# Nanobody variants against an antibiotic biosynthesis monooxygenase

A tyrosine near the C-terminus of the target, an antibiotic biosynthesis monooxygenase from Pseudomonadota, is the most distinctive residue of the site. It lies in a loop leading into a strand, close to a largely hydrophobic helical surface. All structures and binding outcomes described here come from computation, and none has been measured.

Target sequence: MLNDVAKAHTVVAILQAAEGKEEALKQALIEVIEPSRKEKQCIEYKLHQDKNNPGQFILYENWQSAEGHVEQFKKPYITALAEQLKELLAKPYQVFFATELP

Starting nanobody sequence: EVQLVESGGGLVEAGGSLRLSCVASGLDLIRYSLAWFRQVPGQEREFVSHITPGFSLTYYADSVKGRFTISRDNAKNAMYLQMNELKPDDTAVYYCAAWPASSIFEGLPEDLIFWGQGTQVTVSS

Computed backbone of the complex, before any changes:
Amino acid sequence: MLNDVAKAHTVVAILQAAEGKEEALKQALIEVIEPSRKEKQCIEYKLHQDKNNPGQFILYENWQSAEGHVEQFKKPYITALAEQLKELLAKPYQVFFATELP
Amino acid sequence: EVQLVESGGGLVEAGGSLRLSCVASGLDLIRYSLAWFRQVPGQEREFVSHITPGFSLTYYADSVKGRFTISRDNAKNAMYLQMNELKPDDTAVYYCAAWPASSIFEGLPEDLIFWGQGTQVTVSS
């Protein structure tokens, strides 16, 4: 049923760079955009920079299912990003898991 | 009905190891921030370790870095704390906690934080 698209699994992540790590965080996040978009379950994957806090970045993602998103975290490019993030963040990132409302 | 149940505590000699488990029911831990806290009677709960959803980034209090390792197993709906090189100062009741990943812990309304009932760890010299 095509109605499954209306129940996409939305992910919003907010990542604050540690002081002096803003450009490094930006580049690390940019590098996963295209590989993420190529995942079969990925509907969209976008990176935004907060205009009023340039060290804060926002990932906006839609996945065909929550399981599809979980499968991404098994991929080497994501485990590589996770390793980089250990030294790049000022605080634990926040993440929203959401369903679009009609 | 949400329950977090800790296990694995006990009495151990200094230098020893214990592995704590926290298993959830009524709640899918994959979407939650997870942490271990500990408490000595007469003192406030003390942060021990935190693990994020997704990337599973880990954070540790300075007093436990290098000795403790937090992990999660989403398929078993569980979180773990491997405690090595235990010291008498590690003696406490250990609690697992879960709260929504979109929220920071400080100032979070109490009804949004799920706590286990605690497991006692006693380290003898």

Numbering is sequential along each chain and follows no antibody scheme. In the starting model, the binder's CDR2 surrounds this tyrosine, target Tyr93, with Thr52, Pro53, Phe55 and Leu57. CDR1 meets target Val70 and Phe97, while CDR3 hydrogen-bonds to the strand at target Gln94 and Val95. All changes are in the binder, and each mutant is compared with the parent, the best design up to that point.

## 1. I30V

I30V is computed to be neutral, so the parent stays. In CDR1, Ile30 rests against target Val70, whereas valine, one carbon shorter, only grazes it. This peripheral contact appears to contribute little.

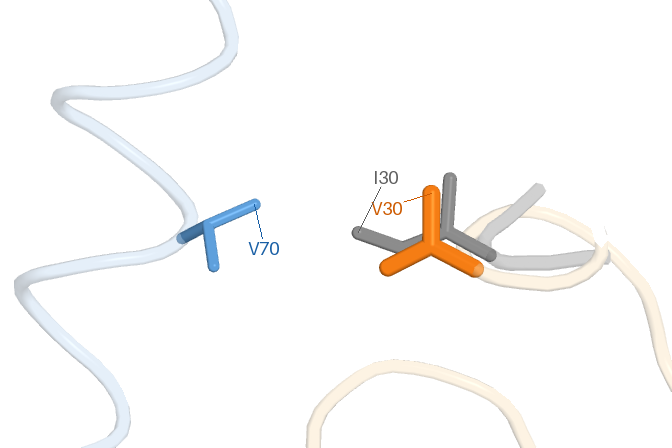
Close-up of I30V beside target Val70, with the old side chain gray, the new one orange and the target's residues blue. Only one of the repeated predictions is pictured each time, with dashes for its possible hydrogen bonds; the text counts only contacts that most of the models share.

## 2. P53M, F55W, Y59K and A101F

Together, P53M, F55W, Y59K and A101F are computed to be strongly unfavorable. The parent's residues at these positions engage target Tyr93, the neighboring helical surface, Pro92 and Val95, but the mutant cannot be placed reliably on the target. Three changes add bulk within the interface, so crowding is plausible, although no single cause can be identified.

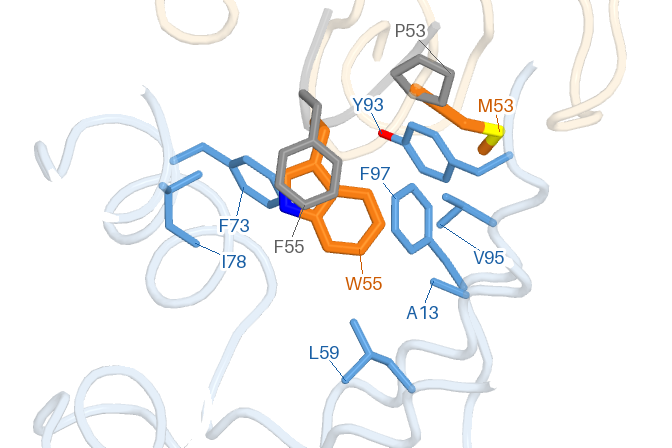
Close-up of F55W and P53M among target Phe73, Ile78, Tyr93, Val95 and Phe97.

## 3. F55Y

F55Y alone is computed to be strongly unfavorable. Like Phe55, the tyrosine sits among target Phe73, Ile78, Leu81, Ala82, Leu85 and Tyr93 and keeps the backbone hydrogen bond to Tyr93. The unchanged contacts do not explain the loss. A hydroxyl group may be costly to bury in so hydrophobic a pocket.

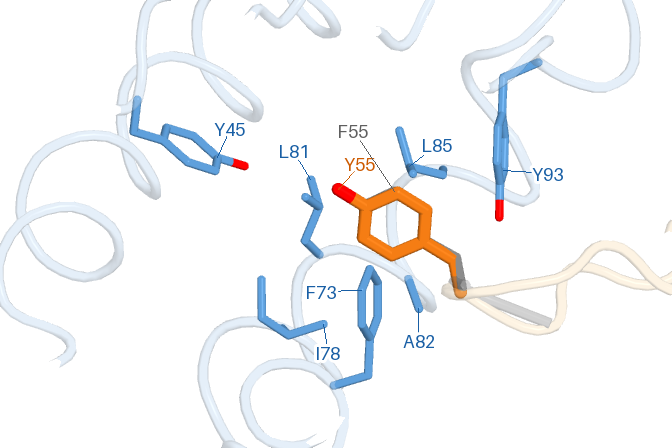
Close-up of F55Y with target Phe73, Ile78, Leu81, Ala82, Leu85 and Tyr93.

## 4. I104D

I104D is computed to be favorable, and this mutant becomes the parent. Ile104 in CDR3 has no lasting contact with the target, while aspartate brushes target Lys91 and Gln94. Binder Leu57 meanwhile loses target Ala82. Such light contacts explain little, but a carboxylate probably suits this polar, positively charged edge better than a hydrophobic side chain does.

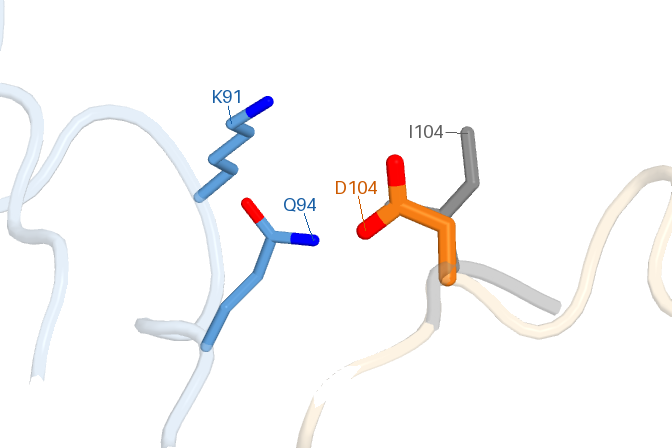
Close-up of I104D near target Lys91 and Gln94.

## 5. R31S and H50R

The pair R31S and H50R is computed to be unfavorable. Ser31 still touches target Phe97, and Arg50 replaces histidine against target Pro92. Binder Pro53 and Ala101 even gain contact with target Val95, and Leu57 regains Ala82. The contacts therefore offer no explanation for the decline.

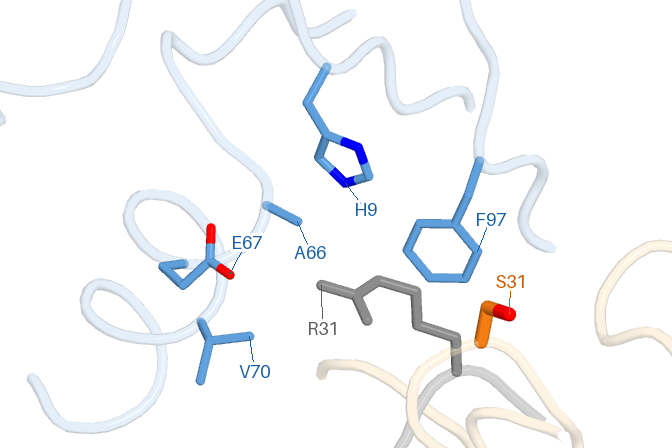
Close-up of R31S with target Ala66, Glu67, Val70 and Phe97.

## 6. R31G, G54T, L57D and S102D

Combining R31G, G54T, L57D and S102D is computed to be strongly unfavorable, and no dependable binding arrangement emerges. R31G removes the side chain that meets target Phe97, and G54T adds bulk near target Phe73 and Tyr93. The aspartates put charge where Leu57 meets target Leu85 and Tyr93 and where Ser102 meets target Phe96. Any of these could be responsible.

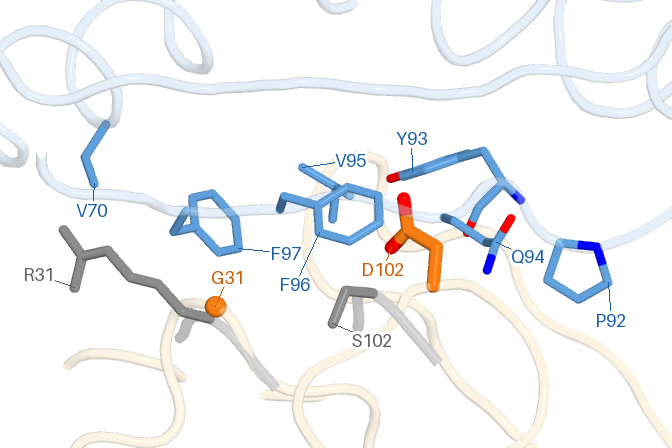
Close-up of S102D and R31G, with the mutant laid onto the parent's pose, near target Val70, Gln94, Val95, Phe96 and Phe97.

## 7. R31P, L57P, Y59F and S102E

The mutant carrying R31P, L57P, Y59F and S102E is computed to be strongly unfavorable. Its position on the target is uncertain, so new contacts cannot be read. The prolines may distort CDR1 and CDR2, and Glu102 brings charge to a position that borders target Phe96. Y59F only removes a hydroxyl near target Pro92, but its effect is not separable.

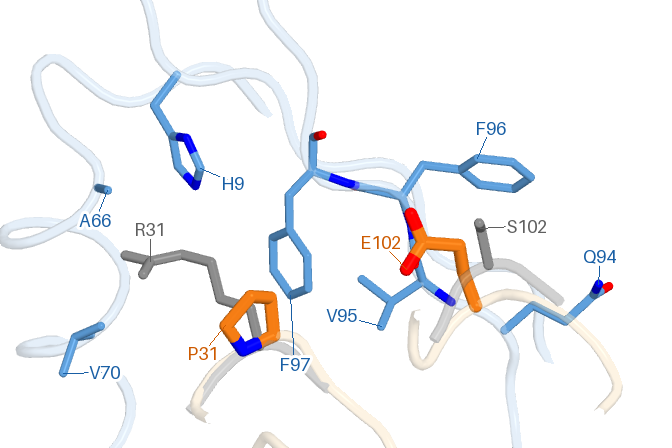
Close-up of S102E and R31P, with the mutant laid onto the parent's pose, near target Val70, Gln94, Val95, Phe96 and Phe97.

## 8. T52N, L57Y, S102A and S103G

For T52N, L57Y, S102A and S103G, the joint effect is computed to be strongly unfavorable, and the model does not settle on a complex. In the parent, Thr52 hydrogen-bonds to target Tyr93 and Leu57 lies against it, while Ser102 and, faintly, Ser103 meet the target strand. Reshaping both residues at Tyr93 may spoil the fit, though a more flexible CDR3 could also contribute.

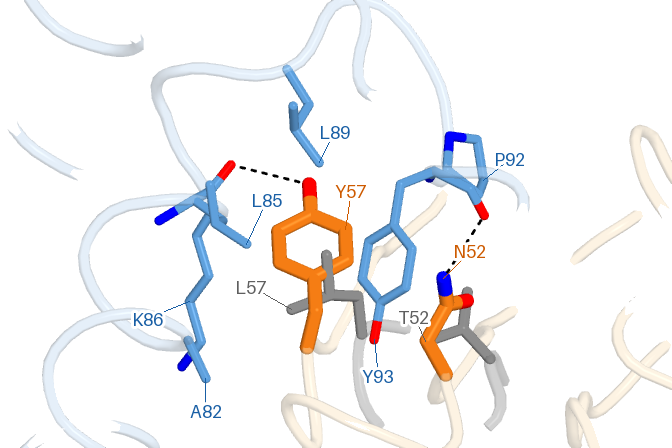
Close-up of L57Y and T52N with target Ala82, Leu85, Pro92 and Tyr93.

## 9. P53M

On its own, P53M is computed to be strongly unfavorable. Pro53 makes a backbone hydrogen bond to target Tyr93, whereas the methionine mutant has no trustworthy placement. In this parent, the longer side chain may lack room near the bulky binder Phe55, or the loop may depend on proline's rigidity.

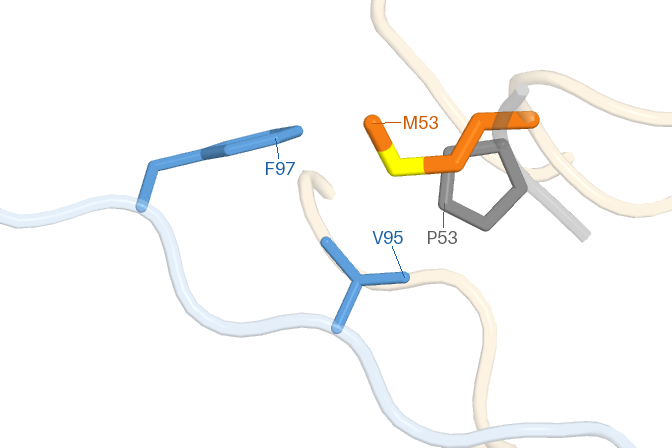
Close-up of P53M near target Val95 and Phe97.

## 10. S56R and Y59W

S56R with Y59W is computed to be neutral and is not retained. Arg56, like serine, only skims target Tyr93. Trp59 extends the tyrosine's contact with target Pro92 to Leu89 and Lys91, while binder Thr52 gains Pro92 and Leu57 regains Ala82. Broader coverage of this rim brings no evident advantage.

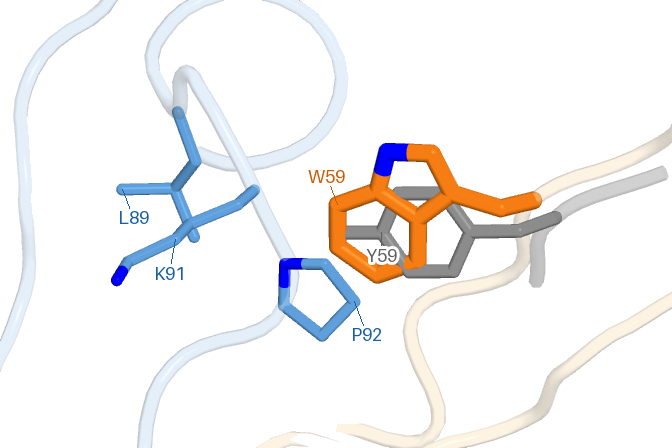
Close-up of Y59W against target Leu89, Lys91 and Pro92.

## 11. I30V, P53M, F55L and A101P

The combination of I30V, P53M, F55L and A101P is computed to be favorable and becomes the parent. Leu55 keeps only target Leu81 and Tyr93 from the pocket that phenylalanine fills, while Met53 now reaches target Phe73, Val95 and Phe97. Both retain their backbone hydrogen bonds to Tyr93. Pro101 preserves the main-chain bond to target Val95 and lies against Val95 and Phe97. Val30 touches target Val70 and Phe73, binder Arg31 gains Ala66 and a salt bridge with Glu67, and Leu57 recovers Ala82.

Because P53M alone is unfavorable, its effect evidently depends on its neighbors. The smaller Leu55 may make room for methionine, or Pro101 may supply compensating rigidity, but neither idea is tested separately.

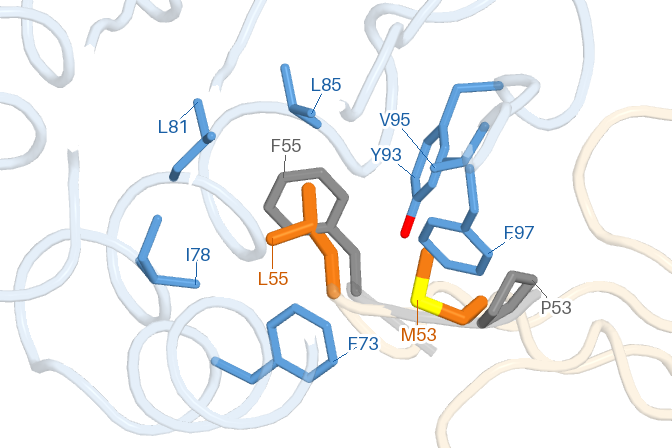
Close-up of F55L and P53M among target Phe73, Leu81, Tyr93, Val95 and Phe97.

## 12. R31Y and P109T

R31Y together with P109T is computed to be favorable, and both changes pass into the new parent. Tyr31 gives up the salt bridge to target Glu67, keeps Ala66 and Phe97, and adds Val70. An aromatic ring plausibly suits this nonpolar patch better than arginine. Position 109 stays clear of the target, yet binder Phe105 now meets target Pro92 and Glu106 meets Lys91. Thr109 may therefore help by adjusting CDR3, and the credit cannot be divided.

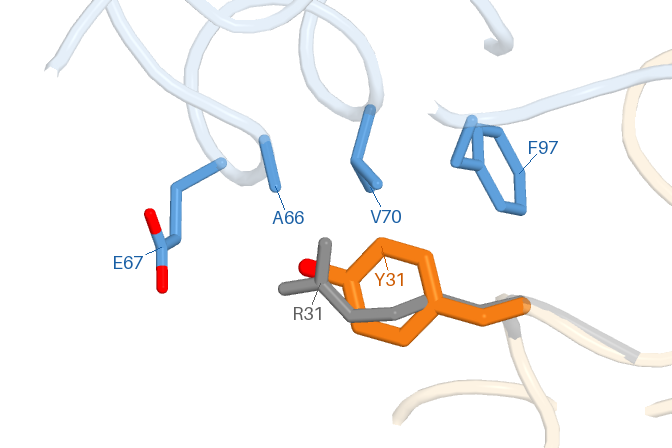
Close-up of R31Y with target Ala66, Glu67, Val70 and Phe97.

## 13. G54R and S102R

Introducing G54R and S102R is computed to be strongly unfavorable. Gly54 lies only lightly against target Phe73 and Tyr93, whereas Arg54 contacts Phe73, hydrogen-bonds to His69 and forms a salt bridge with Glu61. Arg102 preserves serine's contacts along the strand. However, binder Asp104 loses the salt bridge it makes with target Lys91 in the parent, and Phe105 and Glu106 also disengage. These losses, or the cost of burying arginine, may outweigh the new bonds.

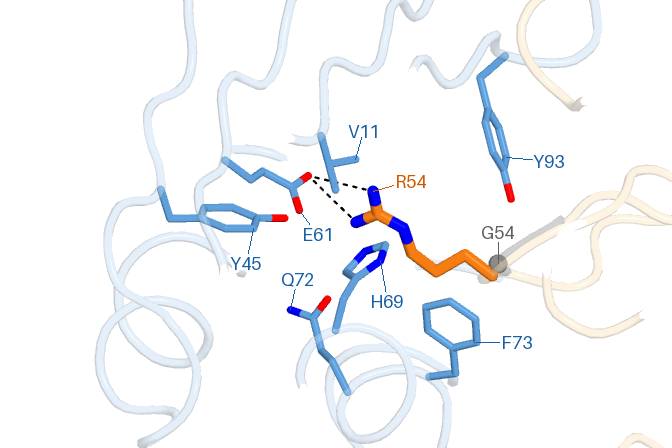
Close-up of G54R with target Glu61, His69, Phe73 and Tyr93.

## 14. S33N, M53P, L55F and P100S

Collectively, S33N, M53P, L55F and P100S are computed to be strongly unfavorable. The return to Pro53 gives up target Phe73, Val95 and Phe97, while Phe55 adds Ile78 and Leu85. Binder Tyr31 loses target Ala66, although Asp104 gains Gln94 and Glu106 forms a salt bridge with Lys91. The loss of methionine's contacts is a plausible cause. Positions 33 and 100 make no stable target contact before or after, but could affect loop shape.

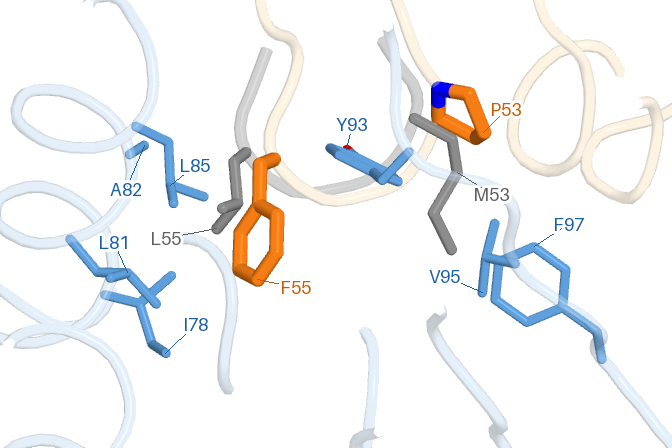
Close-up of L55F and M53P with target Ile78, Leu81, Leu85, Tyr93, Val95 and Phe97.

## 15. Y31P, P101M, S103Q and D104E

The set Y31P, P101M, S103Q and D104E is computed to be strongly unfavorable. Pro31 retains only target Phe97, binder Val30 loses Val70 and Phe73, and Met53 loses Val95. Met101 keeps the main-chain bond to Val95 but trades Phe97 for Tyr93. Gln103 remains marginal, Glu104 maintains the salt bridge to target Lys91, and Leu55 gains Ala82. The thinner hydrophobic contact around CDR1 seems the likeliest explanation.

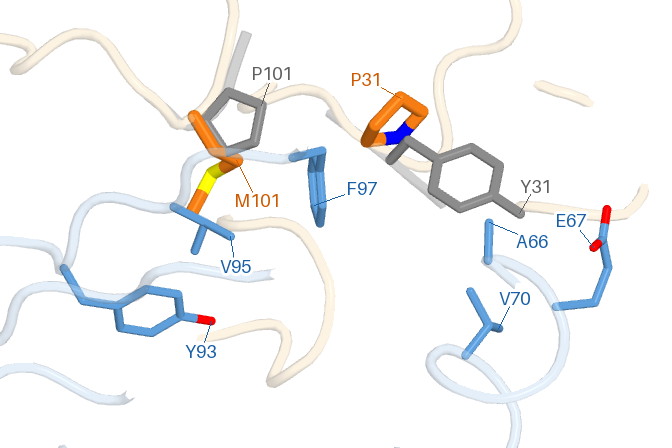
Close-up of P101M and Y31P with target Ala66, Val70, Tyr93, Val95 and Phe97.

## 16. H50V and S102Y

H50V paired with S102Y is computed to be strongly unfavorable. Valine no longer reaches target Pro92 as His50 does. Tyr102 repeats serine's backbone bonds to target Gln94 and Val95 and its contact with Phe96, gaining no partner for its extra bulk. Binder Leu55 picks up target Ala82, but Glu106 loses Lys91. Poorer coverage of the Lys91–Pro92 loop may account for the result.

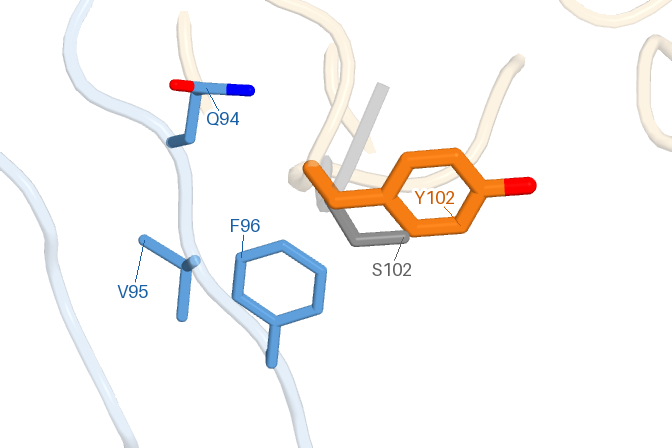
Close-up of S102Y beside target Gln94, Val95 and Phe96.

## 17. T52L

The single change T52L is computed to be strongly unfavorable. Leucine touches target Pro92 and Tyr93 but lacks threonine's hydrogen bond to Tyr93. Binder Phe105 and Glu106 also lose target Pro92 and Lys91. The position appears to need a small hydrogen-bonding side chain, and a larger one may displace CDR3.

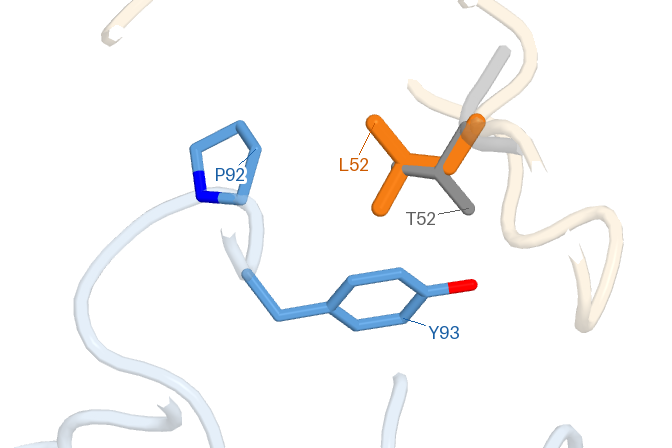
Close-up of T52L against target Pro92 and Tyr93.

## 18. Y31M and L57S

With Y31M and L57S, the outcome is computed to be strongly unfavorable, and the binder's placement becomes unreliable. The changes remove the ring that covers target Ala66, Val70 and Phe97 and the leucine that covers Ala82, Leu85 and Tyr93. Weakening two separate hydrophobic contacts at once may leave too little to hold the complex.

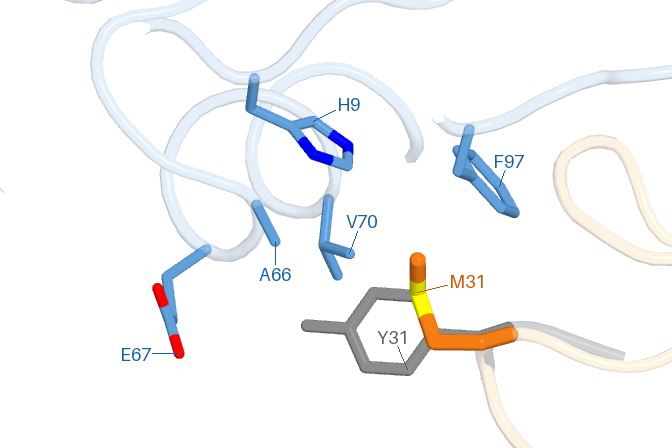
Close-up of Y31M with target Ala66, Glu67, Val70 and Phe97.

## 19. L55W, S102Y, S103N and E106W

Taken together, L55W, S102Y, S103N and E106W are computed to be unfavorable. Trp55 extends further into the pocket than leucine, adding target Leu59, Ile78 and Leu85, while Tyr102 and Asn103 reproduce the serines' contacts. Trp106 gives up glutamate's contact with target Lys91, binder Asp104 loses its salt bridge, and Phe105 leaves Pro92. The fuller pocket apparently does not compensate for these CDR3 losses.

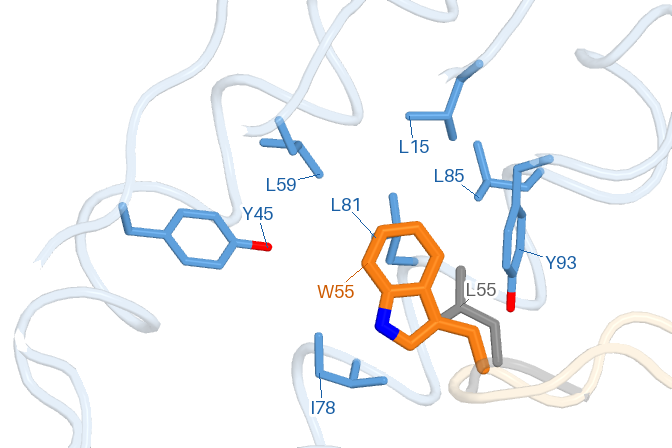
Close-up of L55W among target Leu59, Ile78, Leu81, Leu85 and Tyr93.

## The final design and what the target favors

The best design is mutant 12, which carries I30V, R31Y, P53M, F55L, A101P, I104D and P109T. Its interface is modelled with confidence, and its predicted binding is far more favorable than that of the starting nanobody.

Final sequence: EVQLVESGGGLVEAGGSLRLSCVASGLDLVYYSLAWFRQVPGQEREFVSHITMGLSLTYYADSVKGRFTISRDNAKNAMYLQMNELKPDDTAVYYCAAWPPSSDFEGLTEDLIFWGQGTQVTVSS

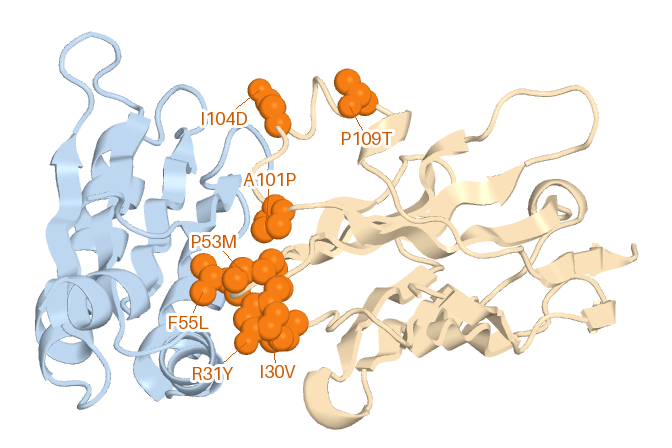
The whole final complex, with the target pale blue, the binder pale orange and the side chains that differ from the start shown as orange spheres.

The predictions favor a close-fitting CDR2 around target Tyr93, with a small hydrogen-bonding threonine at binder position 52 and hydrophobic side chains at 53, 55 and 57. Met53 and Leu55 appear best chosen together, and every mutant that replaces Leu57 fares poorly, although each carries other changes. Along target Gln94 to Phe97, the favored design uses the backbone bonds of compact Pro101 and Ser102. It covers target Ala66, Val70 and Phe97 with aromatic Tyr31, and Pro92 with His50, Tyr59 and Phe105. Acidic Asp104 and Glu106 face target Lys91, with the aspartate supported by a single change.

The clearest things to avoid, according to the predictions, are tyrosine at binder position 55, leucine at 52, and methionine at 53 without accompanying changes. Bulky or charged residues at 54 and 102 are also suspect, though they appear only in combinations. Extra contacts in one region do not improve predicted binding in these mutants when CDR3 loses its hold on target Lys91 and Pro92.